# Substitutions in a minibinder against ribosomal protein bS16

A tyrosine on a β-strand, with a leucine and arginines nearby, marks this site on bS16, a protein of the small ribosomal subunit from the Terrabacteria group. All structures and binding effects described here came from computational prediction, not from experiments.

Target sequence: MAVRIRLKRMGAKKRPFYRIVVADSRSPRDGRFIEEIGYYNPLTDPAEIKINEEKALDWMRKGAQPTESVKQLFKTTGLLEKYKSQKTNTGKNS

Starting minibinder, 86 residues: PPPRSLDDIDQSLPDDEVIDSLNEVFDSLIRDNLELSAEELKARGERIFEEFLERNKNRPISVRIEAEIAFLDFMALVNRLEAARQ

In silico complex, binder last:
């Protein structure tokens, strides 16, 4: 398990903004990441969550592990349910 | 004096200050235990992170997100130290 989908803080100290990034957990270097797939802005009402769903699903199919915080964002947007549904359909149809 | 364990963290602190304290606990863990293997440092860091989440479960979700970031940054630092030893 070499790859995680994690949050990366980008905002000022009292103005959090998070990027959703794919990063290698085995040898991270100075905040490097493989790909940015979205963002989470908690300062809007309601909070803004933007995810490139195709990329997120592709990474998870390849075994990328979302952190618990990312799982919650995926659950809130319905992406986690889409992923589970696609795995069920794939098992049935393939 | 900066906190060196979860028991040193004042649970009444504001959200941002409790996160600052968690980061200091992670820094102290590395600073005070340079002789430990990367594997042992990671295991201790994981126990600290999980216990921090339990002690602070009633705080806003932003605290959980920031604690996770602090923990992942700690893990990355431990990986960098291991690479430097080789």
């Amino acid at each position: 398990m070499a790859v995680r989908i994690r949050l990366k803080r980008m905002g000022a100290k009292k103005r959090p903004f998070y990027r959703i990034v794919v990063a290698d957990s085995r040898s991270p270097r100075d905040g490097r990441f493989i790909e940015e797939i979205g963002y989470y802005n908690p300062l809007t009402d309601p909070a803004e969550i933007k995810i490139n769903e195709e990329k997120a699903l592709d990474w998870m199919r390849k075994g990328a592990q979302p952190t618990e915080s990312v799982k919650q964002l995926f659950k809130t947007t319905g992406l986690l349910e889409k992923y589970k549904s696609q795995k069920t359909n794939t098992g049935k149809n393939s | 004096p900066p906190p060196r364990s979860l028991d040193d963290i004042d649970q009444s602190l504001p959200d941002d200050e409790v996160i600052d304290s968690l980061n200091e606990v992670f820094d102290s863990l590395i600073r005070d235990n340079l002789e430990l293997s990367a594997e042992e440092l990671k295991a201790r860091g994981e126990r600290i992170f999980e216990e921090f989440l339990e002690r602070n479960k009633n705080r806003p979700i932003s605290v959980r997100i920031e604690a996770e970031i602090a923990f992942l940054d700690f893990m990355a630092l431990v990986n960098r130290l291991e690479a430097a030893r080789q």

The binder lay against the site along its third helix. Its Ile65, Glu66 and Ile69 surrounded that tyrosine, target Tyr18, while its Leu72 and Asp73 met target Arg6. Each variant was compared with its parent, the best design up to that point.

## Ile61Arg+Ile69Phe

Relative to the parent, Ile61Arg+Ile69Phe greatly lowered predicted affinity. Binder Ile61 had made no steady contact, whereas Ile69 had rested against target Tyr18. The variant could not be placed reliably, and the effects of the two substitutions could not be separated.

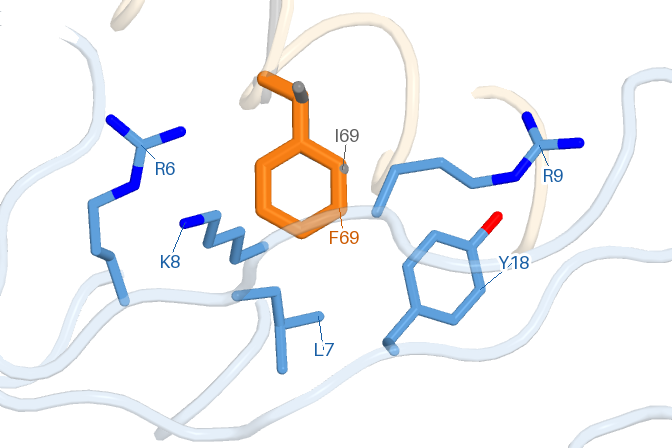
Ile69Phe laid onto the parent's pose near target Leu7, Arg9 and Tyr18, with the old side chain gray, the new one orange and target residues blue. Here and below, any dashes link polar atoms that lie close in one sampled model; only those that persist from model to model count as bonds in the text.

## Ile69Gln

With Ile69Gln, modelled engagement with the target faded. No dependable binding arrangement emerged. Glutamine's polar amide was probably a poorer partner for the ring of target Tyr18 than isoleucine's branched hydrocarbon.

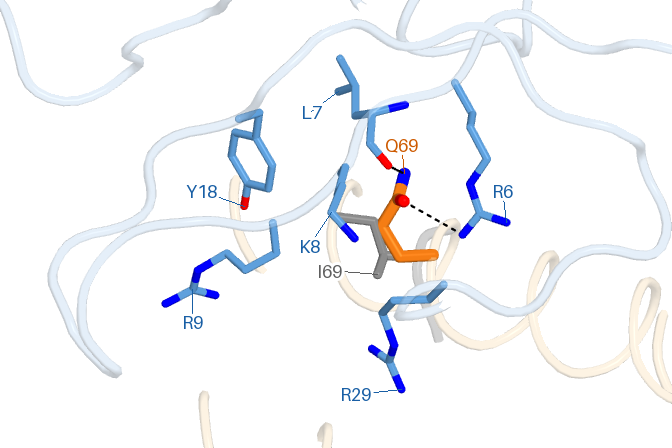
Ile69Gln beside target Leu7, Arg9 and Tyr18.

## Arg64Thr+Glu68Leu

The affinity prediction for Arg64Thr+Glu68Leu was a steep decline. Binder Arg64 had only grazed target Ser69 and Gln72, but binder Glu68 had hydrogen-bonded to target Thr67 and Ser69. Losing those bonds was a plausible cause, although this variant, whose placement was uncertain, did not isolate it.

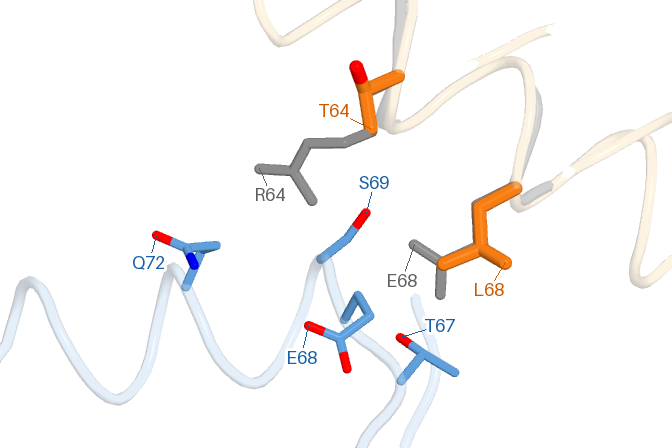
Arg64Thr+Glu68Leu laid onto the parent's pose near target Thr67, Glu68, Ser69 and Gln72.

## Leu72Gly

Changing the binder by Leu72Gly impaired predicted binding. The leucine had leaned on target Arg6, and the variant had no well-defined position. Glycine both removes a side chain and tends to loosen a helix, so either effect may have contributed.

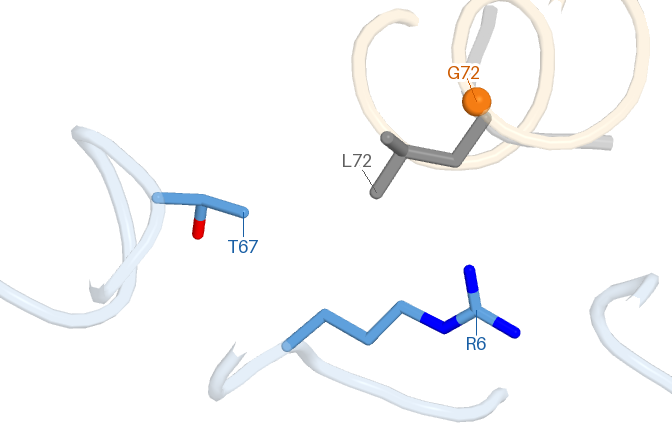
Leu72Gly beside target Arg6 and Thr67.

## Ile61Phe

Ile61Phe made for a better predicted binder and became the parent. Where isoleucine had found no lasting partner, phenylalanine nestled against target Tyr40, Ser69, Gln72 and Leu73. Its longer, flat side chain apparently reached a surface between strand and helix that isoleucine could not cover.

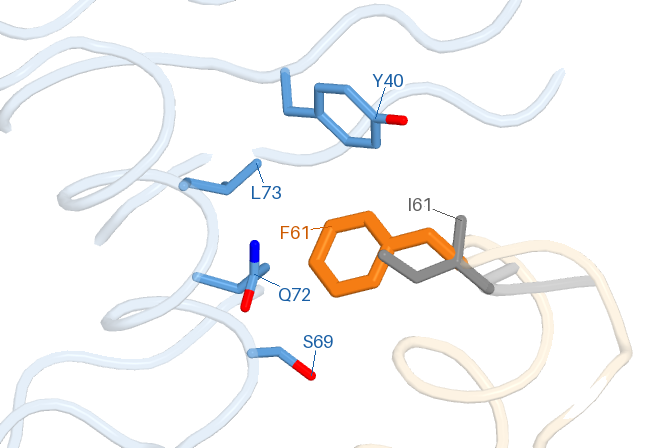
Ile61Phe among target Tyr40, Ser69, Gln72 and Leu73.

## Glu68Leu

The computed affinity with Glu68Leu trailed the parent's by far. The binder's glutamate had hydrogen-bonded to target Thr67 and Ser69, and to the backbone of target Glu68 and Ser69. A carboxylate suits the free backbone NH groups at the start of a helix. Leucine cannot accept such bonds, which probably explained why the variant found no convincing fit.

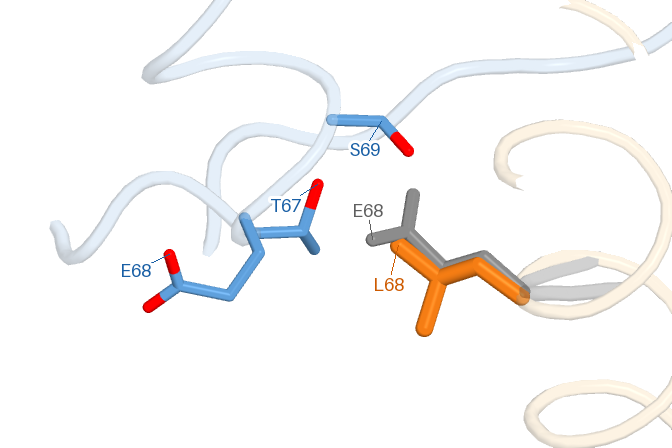
Glu68Leu laid onto the parent's pose near target Thr67, Glu68 and Ser69.

## Glu66Val

Relative to the parent, Glu66Val sharply lowered expected affinity. The glutamate had formed a salt bridge with target Arg9 and a hydrogen bond to target Tyr18. Valine can supply neither, a likely reason that the binder could no longer be positioned with confidence.

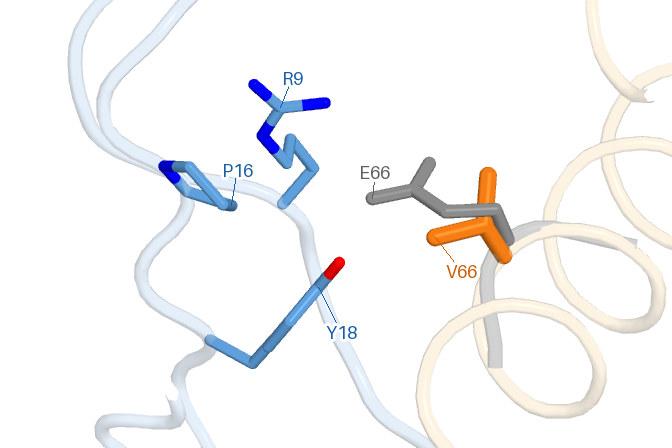
Glu66Val laid onto the parent's pose near target Arg9, Pro16 and Tyr18.

## Phe61His+Leu72Ala

With Phe61His+Leu72Ala, predicted engagement faded severely, and the complex was poorly defined. Histidine offered a smaller, more polar ring to the patch around target Tyr40, while alanine shortened the side chain that had met target Arg6. Either could have cost nonpolar contact.

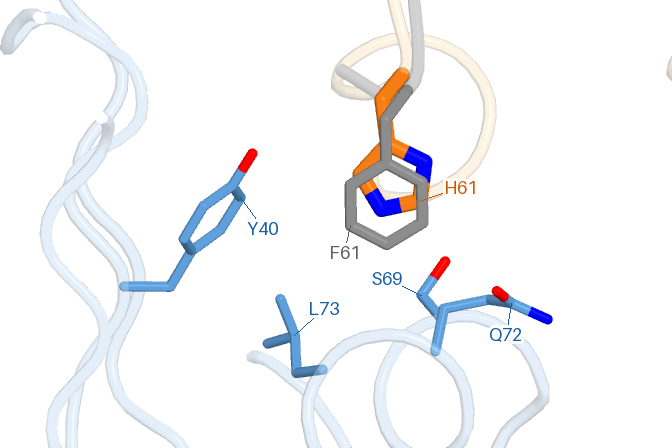
Phe61His among target Tyr40, Ser69, Gln72 and Leu73.

## Phe61Met

The affinity prediction for Phe61Met was a decline. Methionine still touched target Gln72 and Leu73 but gave up Tyr40 and Ser69. A flexible hydrophobic chain seemed unable to span the patch as the broad ring had.

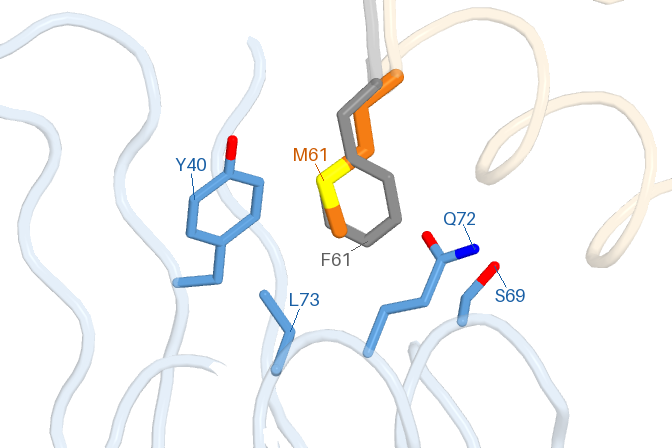
Phe61Met among target Tyr40, Ser69, Gln72 and Leu73.

## Glu68Asp

Changing the binder by Glu68Asp impaired modelled binding. Aspartate kept the hydrogen bonds to target Thr67 and Ser69 but lost the bond to the backbone of target Glu68. Binder Glu66 and Ile69 also stopped packing against target Tyr18, and Ile69 left target Arg9. The shorter acid may have reached its partners only by shifting the helix.

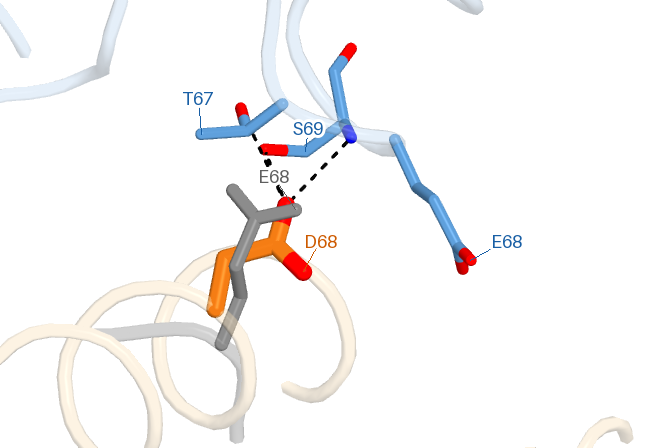
Glu68Asp beside target Thr67, Glu68 and Ser69.

## Ile69Trp

Ile69Trp made for a far worse predicted binder. Isoleucine's contacts with target Arg9 and Tyr18 gave way to contacts with Arg6, Leu7 and Arg29, including a hydrogen bond to the Leu7 backbone. Binder Asp16 gained a salt bridge to target Lys13, but binder Glu68 no longer packed against target Thr67. The bulky ring probably disturbed the fit more than the new contacts repaid.

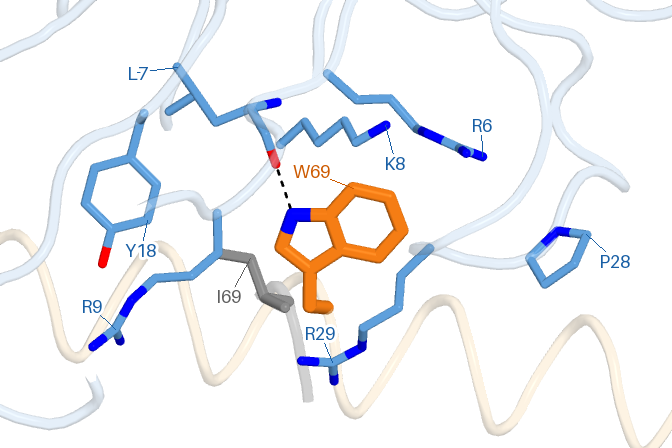
Ile69Trp among target Arg6, Leu7, Arg9, Tyr18 and Arg29.

## Arg64Ala

The computed affinity with Arg64Ala roughly equalled that of the parent, which was retained. A glancing contact with target Ser69 disappeared, and binder Asp73 picked up a salt bridge to target Arg29. The binder's arginine appeared to contribute little.

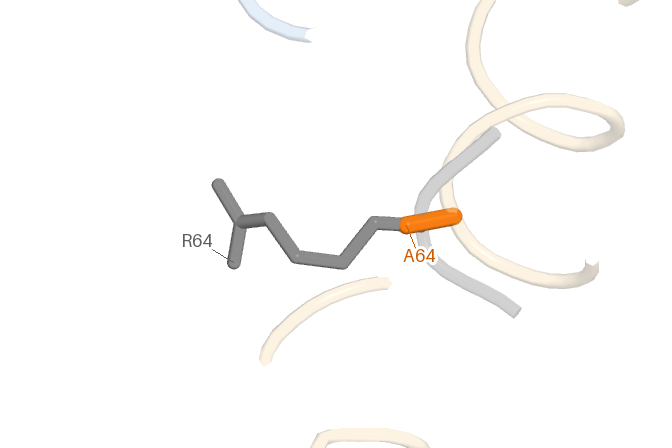
Arg64Ala, with no target residue close enough to be drawn.

## Glu66Asp

Glu66Asp raised predicted affinity and was carried forward. Aspartate preserved the salt bridge to target Arg9 and the hydrogen bond to Tyr18. On the binder's first helix, Asp16 gained a salt bridge to target Arg9, contact with Lys13 and a hydrogen bond to the Lys14 backbone. The shorter acid may have made room for that helix to engage.

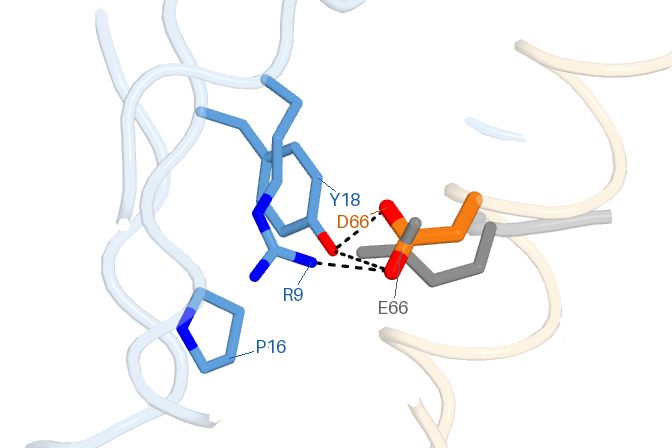
Glu66Asp beside target Arg9, Pro16 and Tyr18.

## Phe61Ser

With Phe61Ser, expected engagement faded sharply. No trustworthy placement was found. Small, polar serine presumably left bare the surface that the ring had covered on target Tyr40, Ser69, Gln72 and Leu73.

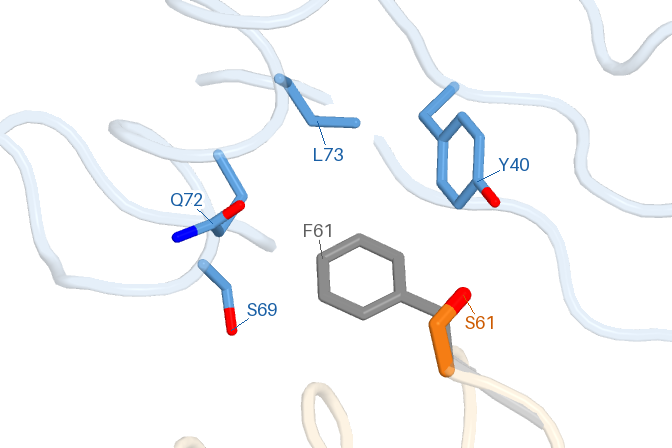
Phe61Ser laid onto the parent's pose near target Tyr40, Ser69, Gln72 and Leu73.

## Glu68Thr+Ile69Glu

The affinity prediction for Glu68Thr+Ile69Glu was a large decline, with the binding geometry unresolved. Threonine lacked the glutamate's charge and reach toward target Thr67 and Ser69, and the new glutamate put a charge where isoleucine had covered target Tyr18. Both substitutions may have hurt.

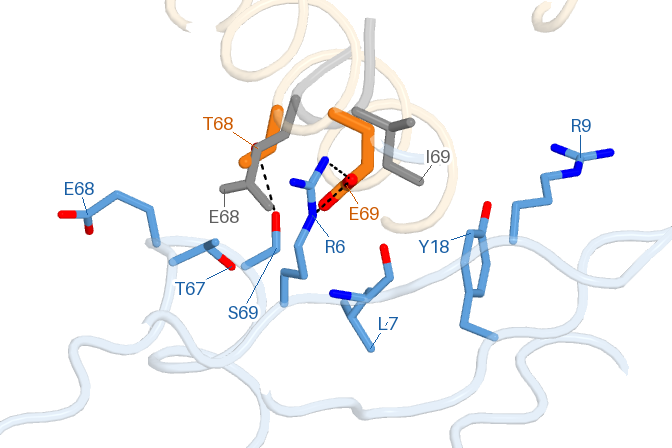
Glu68Thr+Ile69Glu near target Arg9, Tyr18, Thr67 and Ser69.

## Arg80Tyr

Changing the binder by Arg80Tyr had essentially no net effect on predicted binding, and it was not kept. Arginine had only brushed target Arg29, and tyrosine found no stable partner. Binder Asp27 gained a salt bridge to target Arg29 without evident benefit.

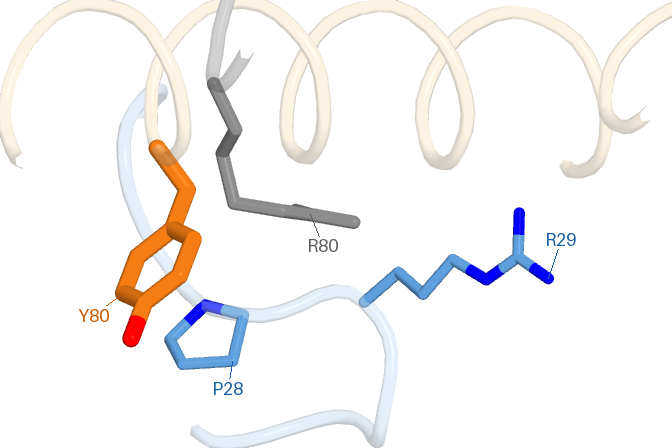
Arg80Tyr near target Pro28 and Arg29.

## Arg64Tyr+Ile69Phe

Arg64Tyr+Ile69Phe made for a much worse modelled binder. Both rings found partners, the tyrosine on target Glu68 and Ser69 and the phenylalanine on target Leu7, Arg9, Tyr18 and Arg29. However, binder Asp16 lost its bonds to target Arg9 and Lys14, and binder Glu68 its hydrogen bond to target Thr67. Bulk at either position may have displaced these polar contacts.

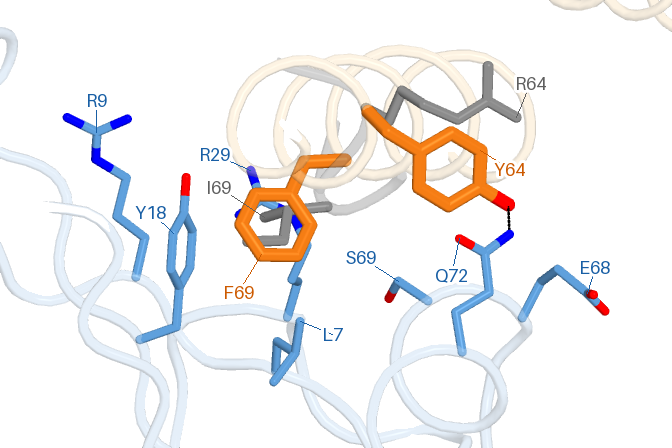
Arg64Tyr+Ile69Phe among target Leu7, Arg9, Tyr18, Arg29, Glu68 and Ser69.

## Glu50Arg+Ser62Thr

The computed affinity with Glu50Arg+Ser62Thr exceeded the parent's, and both substitutions were kept. On the binder's second helix, Arg50 formed a salt bridge to target Glu68, where the like-charged glutamate had made no steady contact. Binder Thr62 kept serine's packing against target Pro16 and Tyr18 and added Pro42, though a backbone hydrogen bond to Tyr18 was lost. The gain could have come from either change or both.

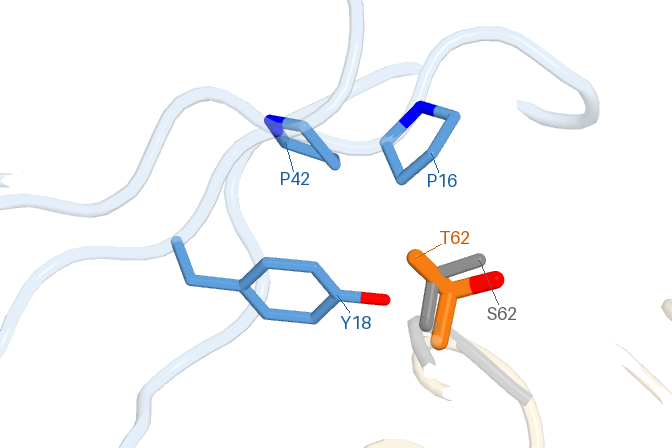
Ser62Thr among target Pro16, Tyr18 and Pro42.

## Phe61Leu+Asp73Glu

Relative to the parent, Phe61Leu+Asp73Glu lowered predicted affinity. Leucine held target Tyr40 but missed Ser69 and Gln72, and the longer acid lost the salt bridge to target Arg6. Binder Asp16 also lost its bridge to target Arg9. Neither substitution was tested alone.

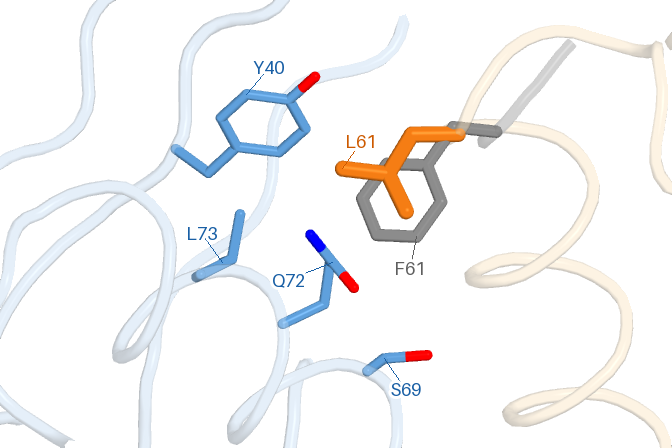
Phe61Leu among target Tyr40, Ser69, Gln72 and Leu73.

## Glu50Arg+Ile61Phe+Ser62Thr+Glu66Asp

The best design carried these four substitutions. It was predicted to bind far better than the start, with a confidently modelled interface.

Final sequence: PPPRSLDDIDQSLPDDEVIDSLNEVFDSLIRDNLELSAEELKARGERIFREFLERNKNRPFTVRIDAEIAFLDFMALVNRLEAARQ

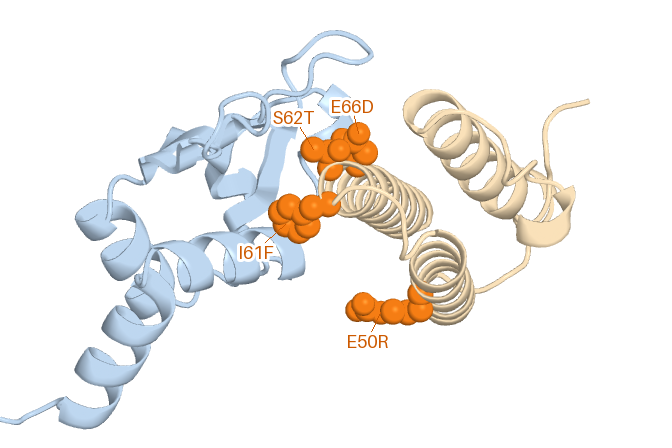
The final complex, with the target pale blue, the binder pale orange and the side chains that differ from the start as orange spheres.

## What bS16 wants from a binder

The predictions favored a helix with a closely fitted nonpolar center. Binder Phe61 covered the patch around target Tyr40 better than isoleucine, methionine or serine. Binder Ile65 and Ile69 lay over target Leu7 and Tyr18. Ile65 was never varied, while every variant with a polar or aromatic residue at binder position 69 fared worse.

Around that center, the predictions favored acids of particular lengths: aspartate at binder position 66 for target Arg9 and Tyr18, and glutamate at 68 for target Thr67, Ser69 and the adjoining backbone. Binder Leu72 and Asp73 met target Arg6, and binder Asp16 and Asp20 engaged the basic stretch from target Arg9 to Lys14. Binder Arg50 and Thr62 were supported as a pair, whereas positions 64 and 80 each tolerated the single substitution tried.

The predictions argued against nonpolar replacements for the acids at binder positions 66 and 68, glycine at 72, and extra bulk at 69, even when that bulk added contacts.